Substitutions in a two-helix minibinder against a DUF4926 domain-containing protein

The target is a DUF4926 domain-containing protein from Cyanophyceae, and the sequence shown may be one domain of it.

Target sequence: MKPEVFDVVELLEDMPARNLKLGMQGTILEDYGTAYEVEFADDHGATIEMLALKPDQFVVVWRSVTQSWLPVSDQVAAIVEQLPDDRRKQVFEYARSLWSQNKLEKALQ

Starting binder sequence, 74 residues: MSEEEKERMLKAALAALRQILLMAFREELDELKERKAKEGEGRPTPEEVRKVFRELKKWFDKEVEEIIKAFEKL

Structure prediction before any mutation:
């Protein structure tokens, strides 16, 4: 899925020289083709940073075209699609572990 | 009105204001793109994009202050 202007994205890496941390959310302001201009603001609306990010530096969390949040499953899929096979296997193993744990917790209720 | 309801209303008002900012920004940037295309100048640079946004942000920041003041009086 292609990021679009006014989508909200979540940063996938720390950028301490820019005062940005993994997990911070920003808004796409412009599509440069191979990169996107993103504005990050604090809880008070003040701009923390404006910079160009490449698509592998973020994940879309909210779509402007639908005015809705992406399901977490779609966000995970987007990240996994950029991982090598050994990392994809690690994600699957962890998901299976969580699945088994959830089934056990329901059986004990 | 509860404090929780006041906070929810404030967040909704600020969210609406931000949407107006983004729409105004897109309109201004689209006008710049059209002008540059007519003049054969290519696409706006990142610096030009940031300048357009920063100018509109000055207005936005002032409006945020006014909205917060209004809700403090409730």
């Amino acid at each position: 899925m292609k990021p679009e202007v006014f989508d909200v994205v979540e940063l996938l890496e720390d950028m301490p020289a820019r005062n940005l941390k993994l997990g911070m959310q920003g808004t796409i302001l412009e599509d440069y083709g191979t990169a996107y201009e993103v504005e990050f603001a604090d809880d008070h609306g003040a701009t923390i940073e404006m910079l160009a990010l490449k698509p592998d530096q973020f994940v879309v969390v909210w779509r402007s075209v639908t005015q809705s949040w992406l399901p977490v499953s779609d966000q995970v899929a987007a990240i996994v699609e950029q991982l090598p096979d050994d990392r994809r296997k690690q994600v699957f193993e962890y998901a299976r572990s969580l699945w088994s744990q959830n089934k056990l917790e329901k059986a004990l209720q | 009105m509860s404090e929780e309801e006041k906070e929810r209303m404030l967040k909704a008002a600020l969210a609406a204001l931000r949407q107006i900012l983004l729409m105004a920004f897109r309109e201004e940037l689209d006008e710049l793109k059209e002008r540059k295309a007519k003049e054969g100048e290519g696409r706006p640079t990142p610096e030009e994009v940031r300048k357009v946004f920063r100018e509109l942000k000055k207005w936005f920041d002032k409006e945020v202050e006014e909205i917060i003041k209004a809700f403090e009086k409730l």

Every structure and every effect on binding described here was computed by a structure prediction model that scores interfaces; none was measured in a laboratory.

The first mutant carried three substitutions: R18->A and L29->Q in the binder's helix 1, and P46->I at the start of its helix 2. Together they were computed to be strongly unfavorable, and the starting design remained the current lead. In that design R18 hydrogen-bonds to the target's T27 and forms a salt bridge with its E39, L29 packs against E30, and P46 packs against Y32. The mutant's own placement was too uncertain for its contacts to be read. Alanine has neither the charge nor the reach to replace arginine beside an acidic residue, which probably hurt, but the three changes were not separated.

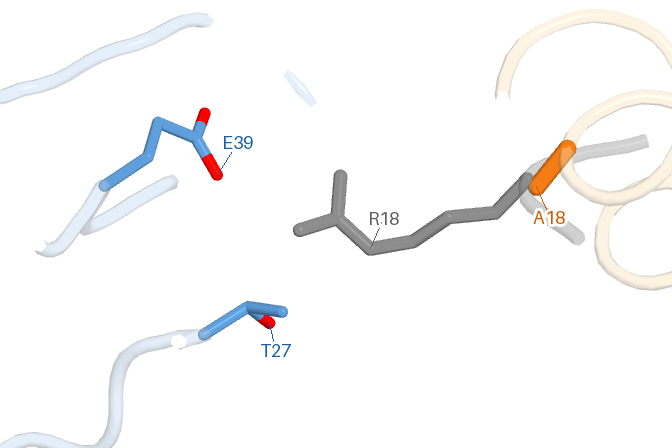
Close-up of R18->A, with the variant laid onto the earlier design's pose: the old side chain is gray, the new one orange, and target residues T27 and E39 blue. Dashes in these pictures mark polar contacts in a single prediction; the text goes by what most predictions agree on, which may be fewer bonds.

The second mutant combined F60->Y, in helix 2 near the target's G45, with K73->A, close to the binder's C-terminus. It ranked higher in the predictions and became the current lead. F60 had only grazed G45, whereas Y60 packed against it. Residue 73 had no lasting contact with the target before or after. Tyrosine keeps the aromatic ring and adds a polar hydroxyl, which may suit the edge of an interface, though the pair was tested only together.

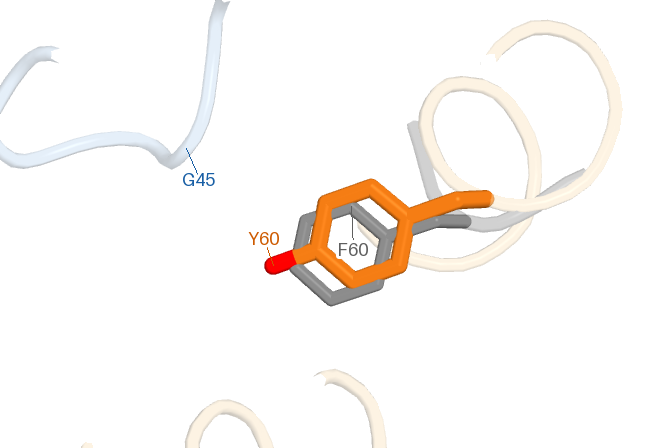
Close-up of F60->Y beside target residue G45.

Next came F25->Y in helix 1 and K51->A in helix 2. This mutant was computed to be unfavorable, so the current lead stayed in place. F25 packs against the target's F6 and L29. Y25 kept both contacts and added a hydrogen bond to the backbone of L29, while residue 51 touched nothing on the target in either form. A gained hydrogen bond therefore did not bring a better predicted rank. One possible reason is the cost of placing a polar hydroxyl in greasy surroundings, but K51->A may also have contributed.

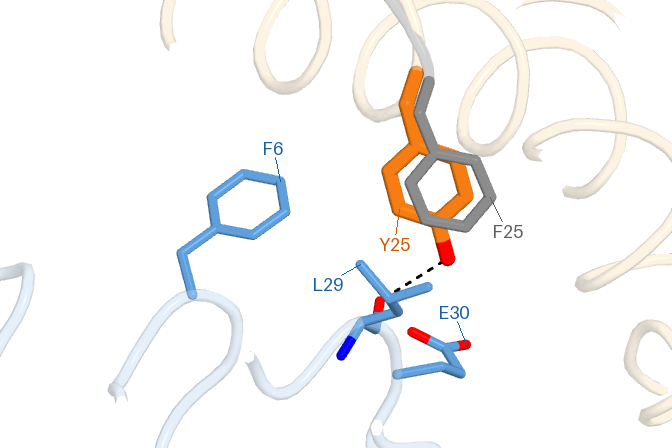
Close-up of F25->Y with target residues F6, L29 and E30.

Another triple mutant joined R18->K and R26->K, both in helix 1, with R43->P in the loop between the helices. It ranked higher by computation and became the current lead. On paper it lost contacts. K18 kept the hydrogen bond to T27 but not the salt bridge with E39. R26 had packed against V5 and F6, bonded to the backbone of L29 and paired with E30; K26 only packed against F6. R43 had brushed D31, and P43 had no steady contact, while Y60 loosened its hold on G45. The contacts do not explain the gain. Proline is a rigid residue and might steady the loop, but no variant isolates it.

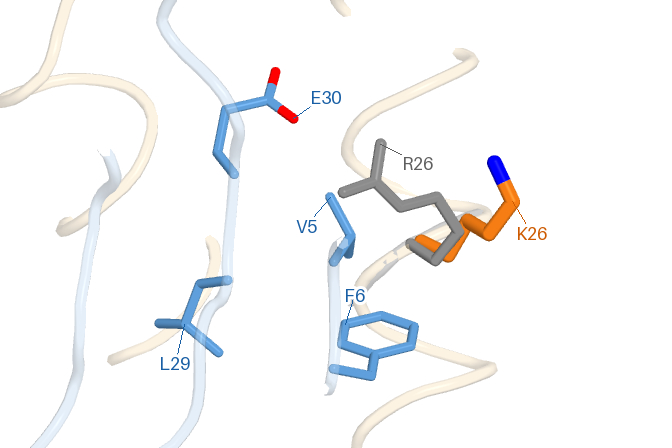
Close-up of R26->K with target residues V5, F6, L29 and E30.

The following mutant changed two helix 1 positions, K18->E and L29->I. It was computed to be far less favorable than the current lead, which was kept. E18 lost the hydrogen bond to T27, I29 made only slight contact with E30 where L29 had packed, and the neighboring L22 no longer packed against T27. Reversing the charge at position 18 puts a negative group in the neighborhood of the target's acidic E39, a likely source of repulsion. How much of the drop belongs to I29 is unknown.

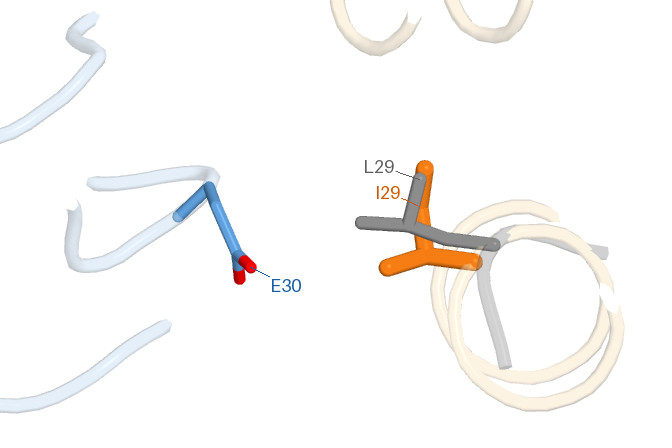
Close-up of L29->I with target residue E30.

A13->V and F25->Y in helix 1 were then combined with K57->N in helix 2. The mutant ranked lower in the predictions, and the current lead did not change. K57 forms a salt bridge with E39 and hydrogen bonds to T47 and to the backbone of G45; N57 kept only the bond to T47. K18 made up some of this by pairing with E39 and bonding to the backbone of G45, and L14 began packing against H44. On the other side of the ledger, Y25 held L29 but not F6, and L22 let go of T27. Position 13 had no steady contact with the target in either form. With three changes at once, the blame cannot be assigned here.

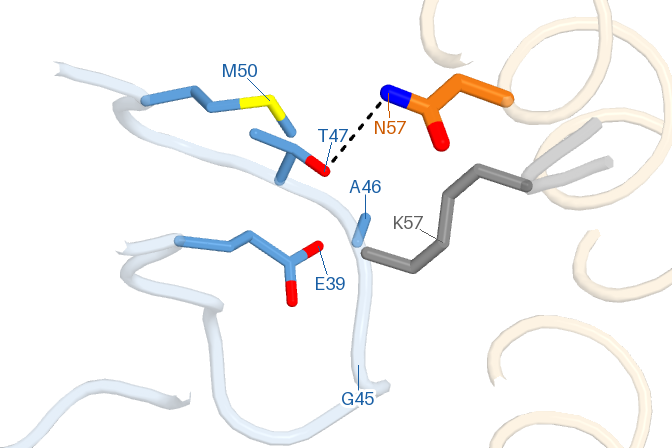
Close-up of K57->N with target residues E39, G45, A46, T47 and M50.

A single substitution followed, L22->I in helix 1. It was computed to be strongly unfavorable, and the current lead held. L22 packs against the target's F6 and T27, but the mutant's placement was too unsure to show what I22 does. Isoleucine is as greasy as leucine and about the same size, so the likeliest difference is the shape of the side chain, which branches closer to the backbone.

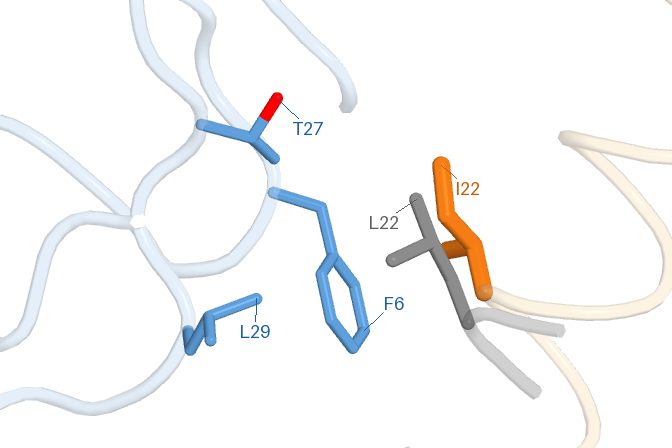
Close-up of L22->I with target residues F6, T27 and L29.

Two helix 2 positions changed in the next mutant, R50->H and F53->D. It ranked far lower by prediction, leaving the current lead as it was. R50 packs against E37 and M50 and forms a salt bridge with E37, while F53 packs against L29, E39 and M50. No dependable placement emerged for the mutant. Aspartate swaps a large aromatic ring for a small negative charge near E39, which plausibly costs both packing and electrostatics. The share due to H50 was not tested.

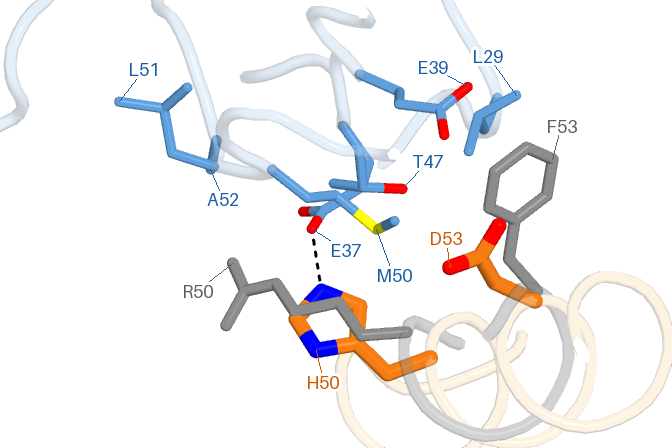
Close-up of F53->D and R50->H with target residues L29, E37, E39, T47, M50, L51 and A52.

K57->N was then made alone. It was computed to be neutral, ranking about level with the current lead, which was retained. As before, N57 kept its bond to T47 and lost those to E39 and G45, while K18 took up a salt bridge with E39 and a hydrogen bond to the backbone of G45. L14 again packed against H44, but L22 lost T27 and F25 lost F6. The second lysine's new contacts may offset what the first gave up. This result also suggests that the earlier triple mutant's lower rank came mainly from V13, Y25 or both.

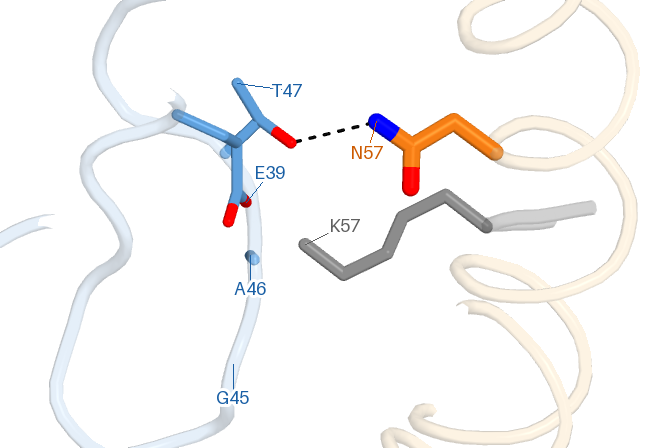
Close-up of K57->N, made alone, with target residues E39, G45, A46 and T47.

The next mutant paired L22->Q with K33->E, both in helix 1. It was computed to be far less favorable, and the current lead stood. Q22 still packed against F6 but not T27, and E33 lost the salt bridge that K33 makes with the target's E30. Glutamine puts a polar group where a greasy one had been, and glutamate sets a negative charge near another. Either change could plausibly hurt, and the pair does not say which mattered more.

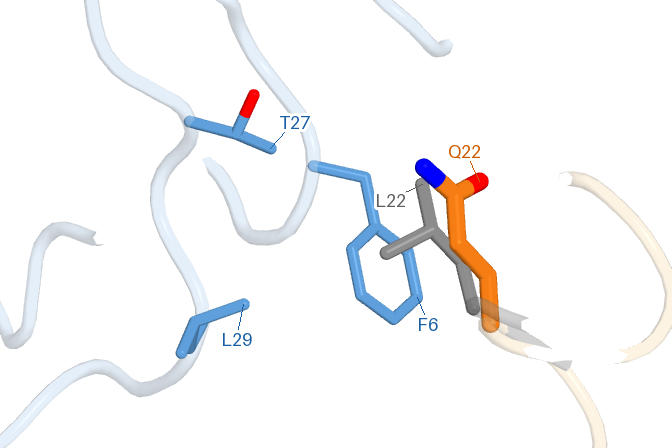
Close-up of L22->Q with target residues F6, T27 and L29.

L21->M, one position earlier in helix 1, was tried by itself. It ranked lower in the predictions, so the current lead remained. Neither L21 nor M21 had a steady contact with the target. Elsewhere K18 gained a salt bridge with E39 and Y60 packed against G45 again, but L22 lost its packing on T27. The effect must be indirect, and the contacts do not settle its cause.

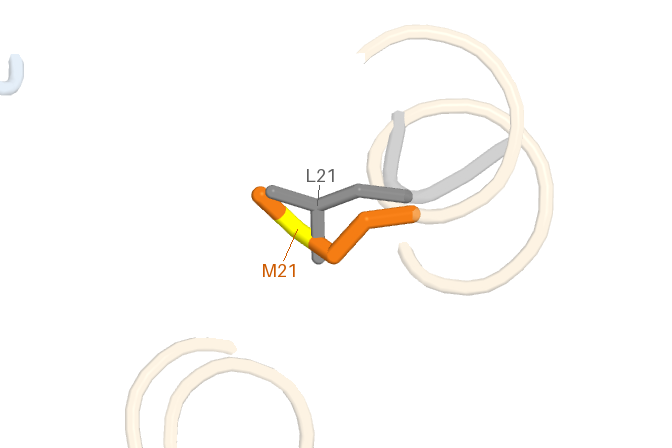
Close-up of L21->M, where no target residue lies close enough to be drawn.

Two lysines were replaced together in the next mutant: K18->S in helix 1 and K57->A in helix 2. The result was computed to be strongly unfavorable, and the current lead was kept. K18 hydrogen-bonds to T27, and K57 reaches E39, G45 and T47. The mutant had no trustworthy placement to compare. Both substitutions remove a positive charge near E39, so neither lysine was left to cover for the other, which may be why this pair fared worse than N57 alone.

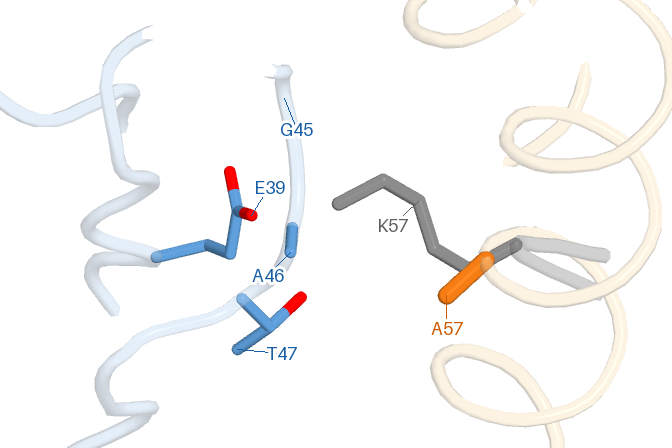
Close-up of K57->A, with the variant laid onto the earlier design's pose, and target residues E39, G45, A46 and T47.

L56->V, in helix 2, was another single substitution at a position without steady target contact. It ranked higher by computation and became the current lead. V56 did not touch the target either, but K18 now packed against T27 as well as hydrogen-bonding to it. The smaller side chain may have let the binder settle slightly differently, though the contacts only hint at this.

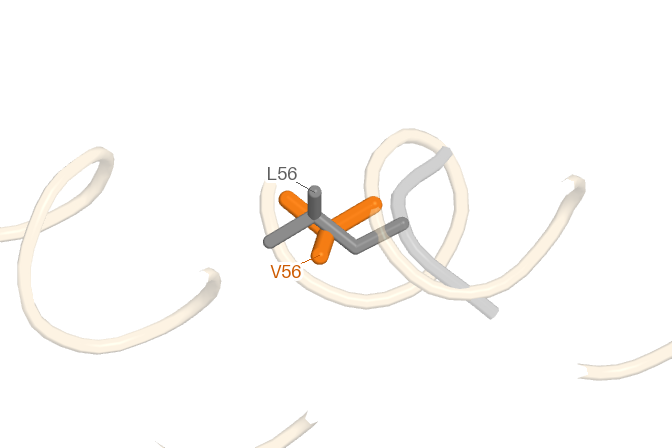
Close-up of L56->V, where no target residue lies close enough to be drawn.

R54->V, also in helix 2, replaced a charged side chain that packs against the target's M50. It was computed to be neutral, and the current lead was retained. V54 only skimmed M50, and K57 lost its salt bridge with E39, while Y60 regained its packing on G45. The valine is shorter, which fits the weaker contact with M50, but the predicted rank hardly depended on it.

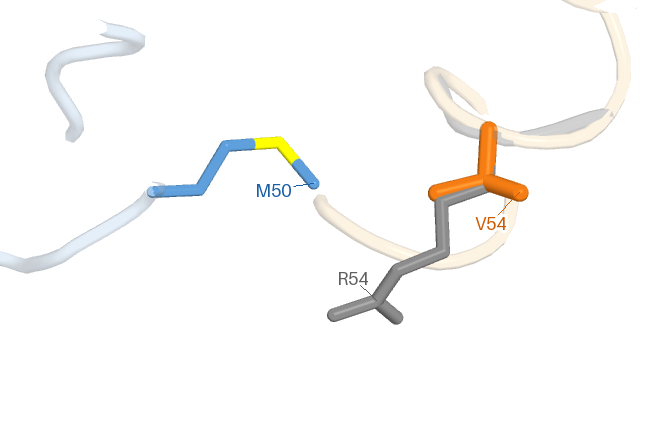
Close-up of R54->V with target residue M50.

The same position changed again in a double mutant, R54->K with Y60->N, both in helix 2. This one ranked far lower in the predictions, and the current lead was unchanged. R54 had packed against M50 and Y60 had lightly touched G45, but the mutant's placement was too uncertain to read. Since V54 had been tolerated, the loss of the aromatic ring at position 60 is a reasonable suspect. Neither K54 nor N60 was tested alone, so it remains only that.

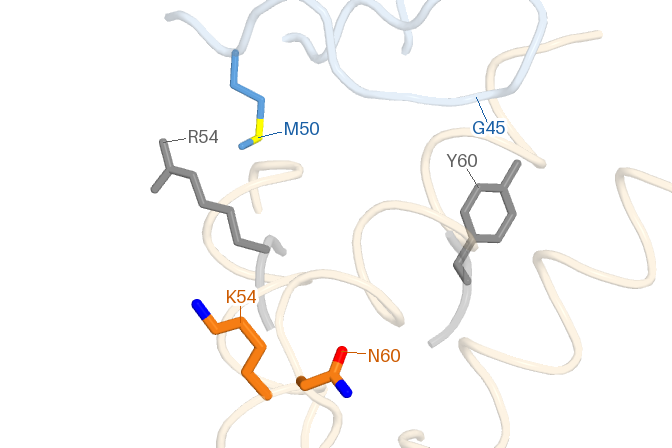
Close-up of R54->K and Y60->N, with the variant laid onto the earlier design's pose, and target residues G45 and M50.

V49->Y then put a large aromatic residue near the start of helix 2. It was computed to be strongly unfavorable, leaving the current lead in place. V49 packs against the target's E30 and Y32, and no reliable contacts could be read for Y49. Tyrosine is much bulkier than valine, so crowding is the likely problem.

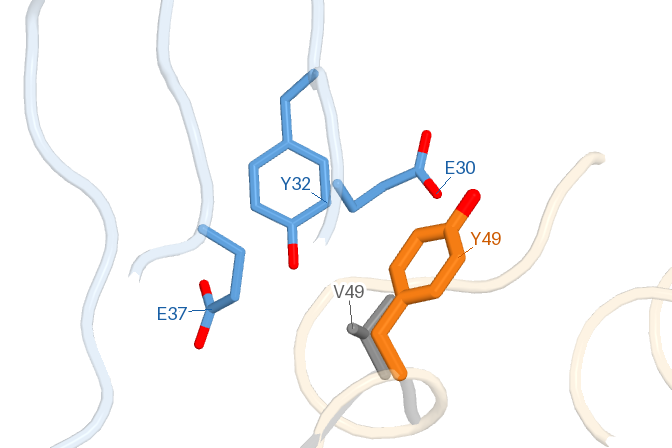
Close-up of V49->Y with target residues E30, Y32 and E37.

L22->G removed the side chain at position 22 altogether. The mutant ranked far lower by prediction, and the current lead stood. G22 barely met F6 and lost T27, and K18 lost both its hydrogen bond to T27 and its packing there. Glycine offers no side chain to fill the space, and it also tends to loosen a helix.

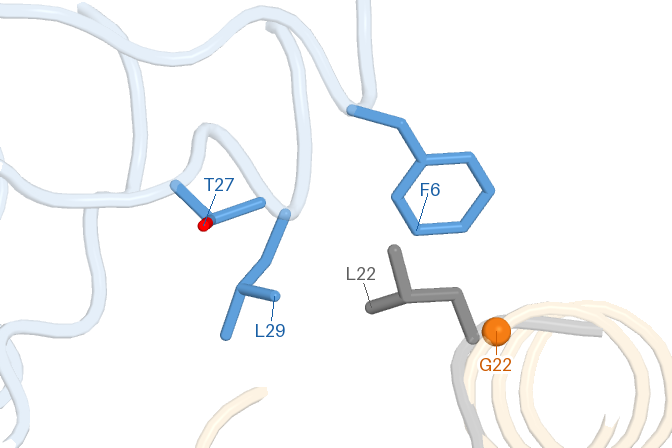
Close-up of L22->G with target residues F6, T27 and L29.

The overall best is therefore the L56->V mutant, which also carries F60->Y, K73->A, R18->K, R26->K and R43->P. It is predicted to be far more favorable than the starting design.

Final binder sequence: MSEEEKERMLKAALAALKQILLMAFKEELDELKERKAKEGEGPPTPEEVRKVFREVKKWYDKEVEEIIKAFEAL

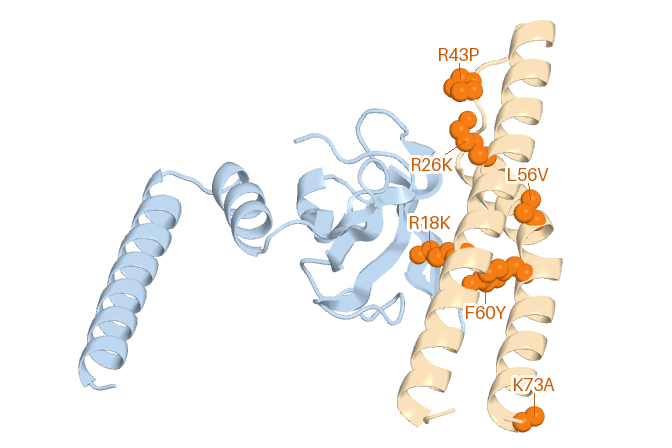
The whole final complex, with the target in pale blue, the binder in pale orange, and the side chains that differ from the start shown as orange spheres.

Taken together, the predictions favor a binder that sets a greasy center against this target and rings it with positive charge. The firmest lesson is at position 22, which faces F6 and T27: leucine was favored, and isoleucine and glycine each failed alone, as did glutamine alongside another change. F25, against F6 and L29, seems best left as phenylalanine, since tyrosine appeared only in lower-ranked mutants, though never by itself. F53, against L29, E39 and M50, probably needs its aromatic ring, and V49, beside E30 and Y32, calls for a modest greasy side chain rather than a bulky one.

The target's acidic residues E30, E37 and E39 suit lysine or arginine, here K33, R50, and K18 with K57. Lysine served well at 18, while alanine, glutamate and serine there all came in mutants that ranked far lower, always with other changes. Position 57 is more forgiving, as asparagine was neutral while K18 remained. Position 54 tolerated valine. At position 60, by G45, tyrosine is favored, with some doubt because it was never isolated.

What to avoid, then, is negative charge facing the acidic residues, polar or missing side chains against F6 and T27, and oversized ones near Y32. Counting contacts is not enough either: one mutant gained a hydrogen bond and ranked lower, another lost several and ranked higher, and L21->M and L56->V shifted the predicted rank without touching the target at all.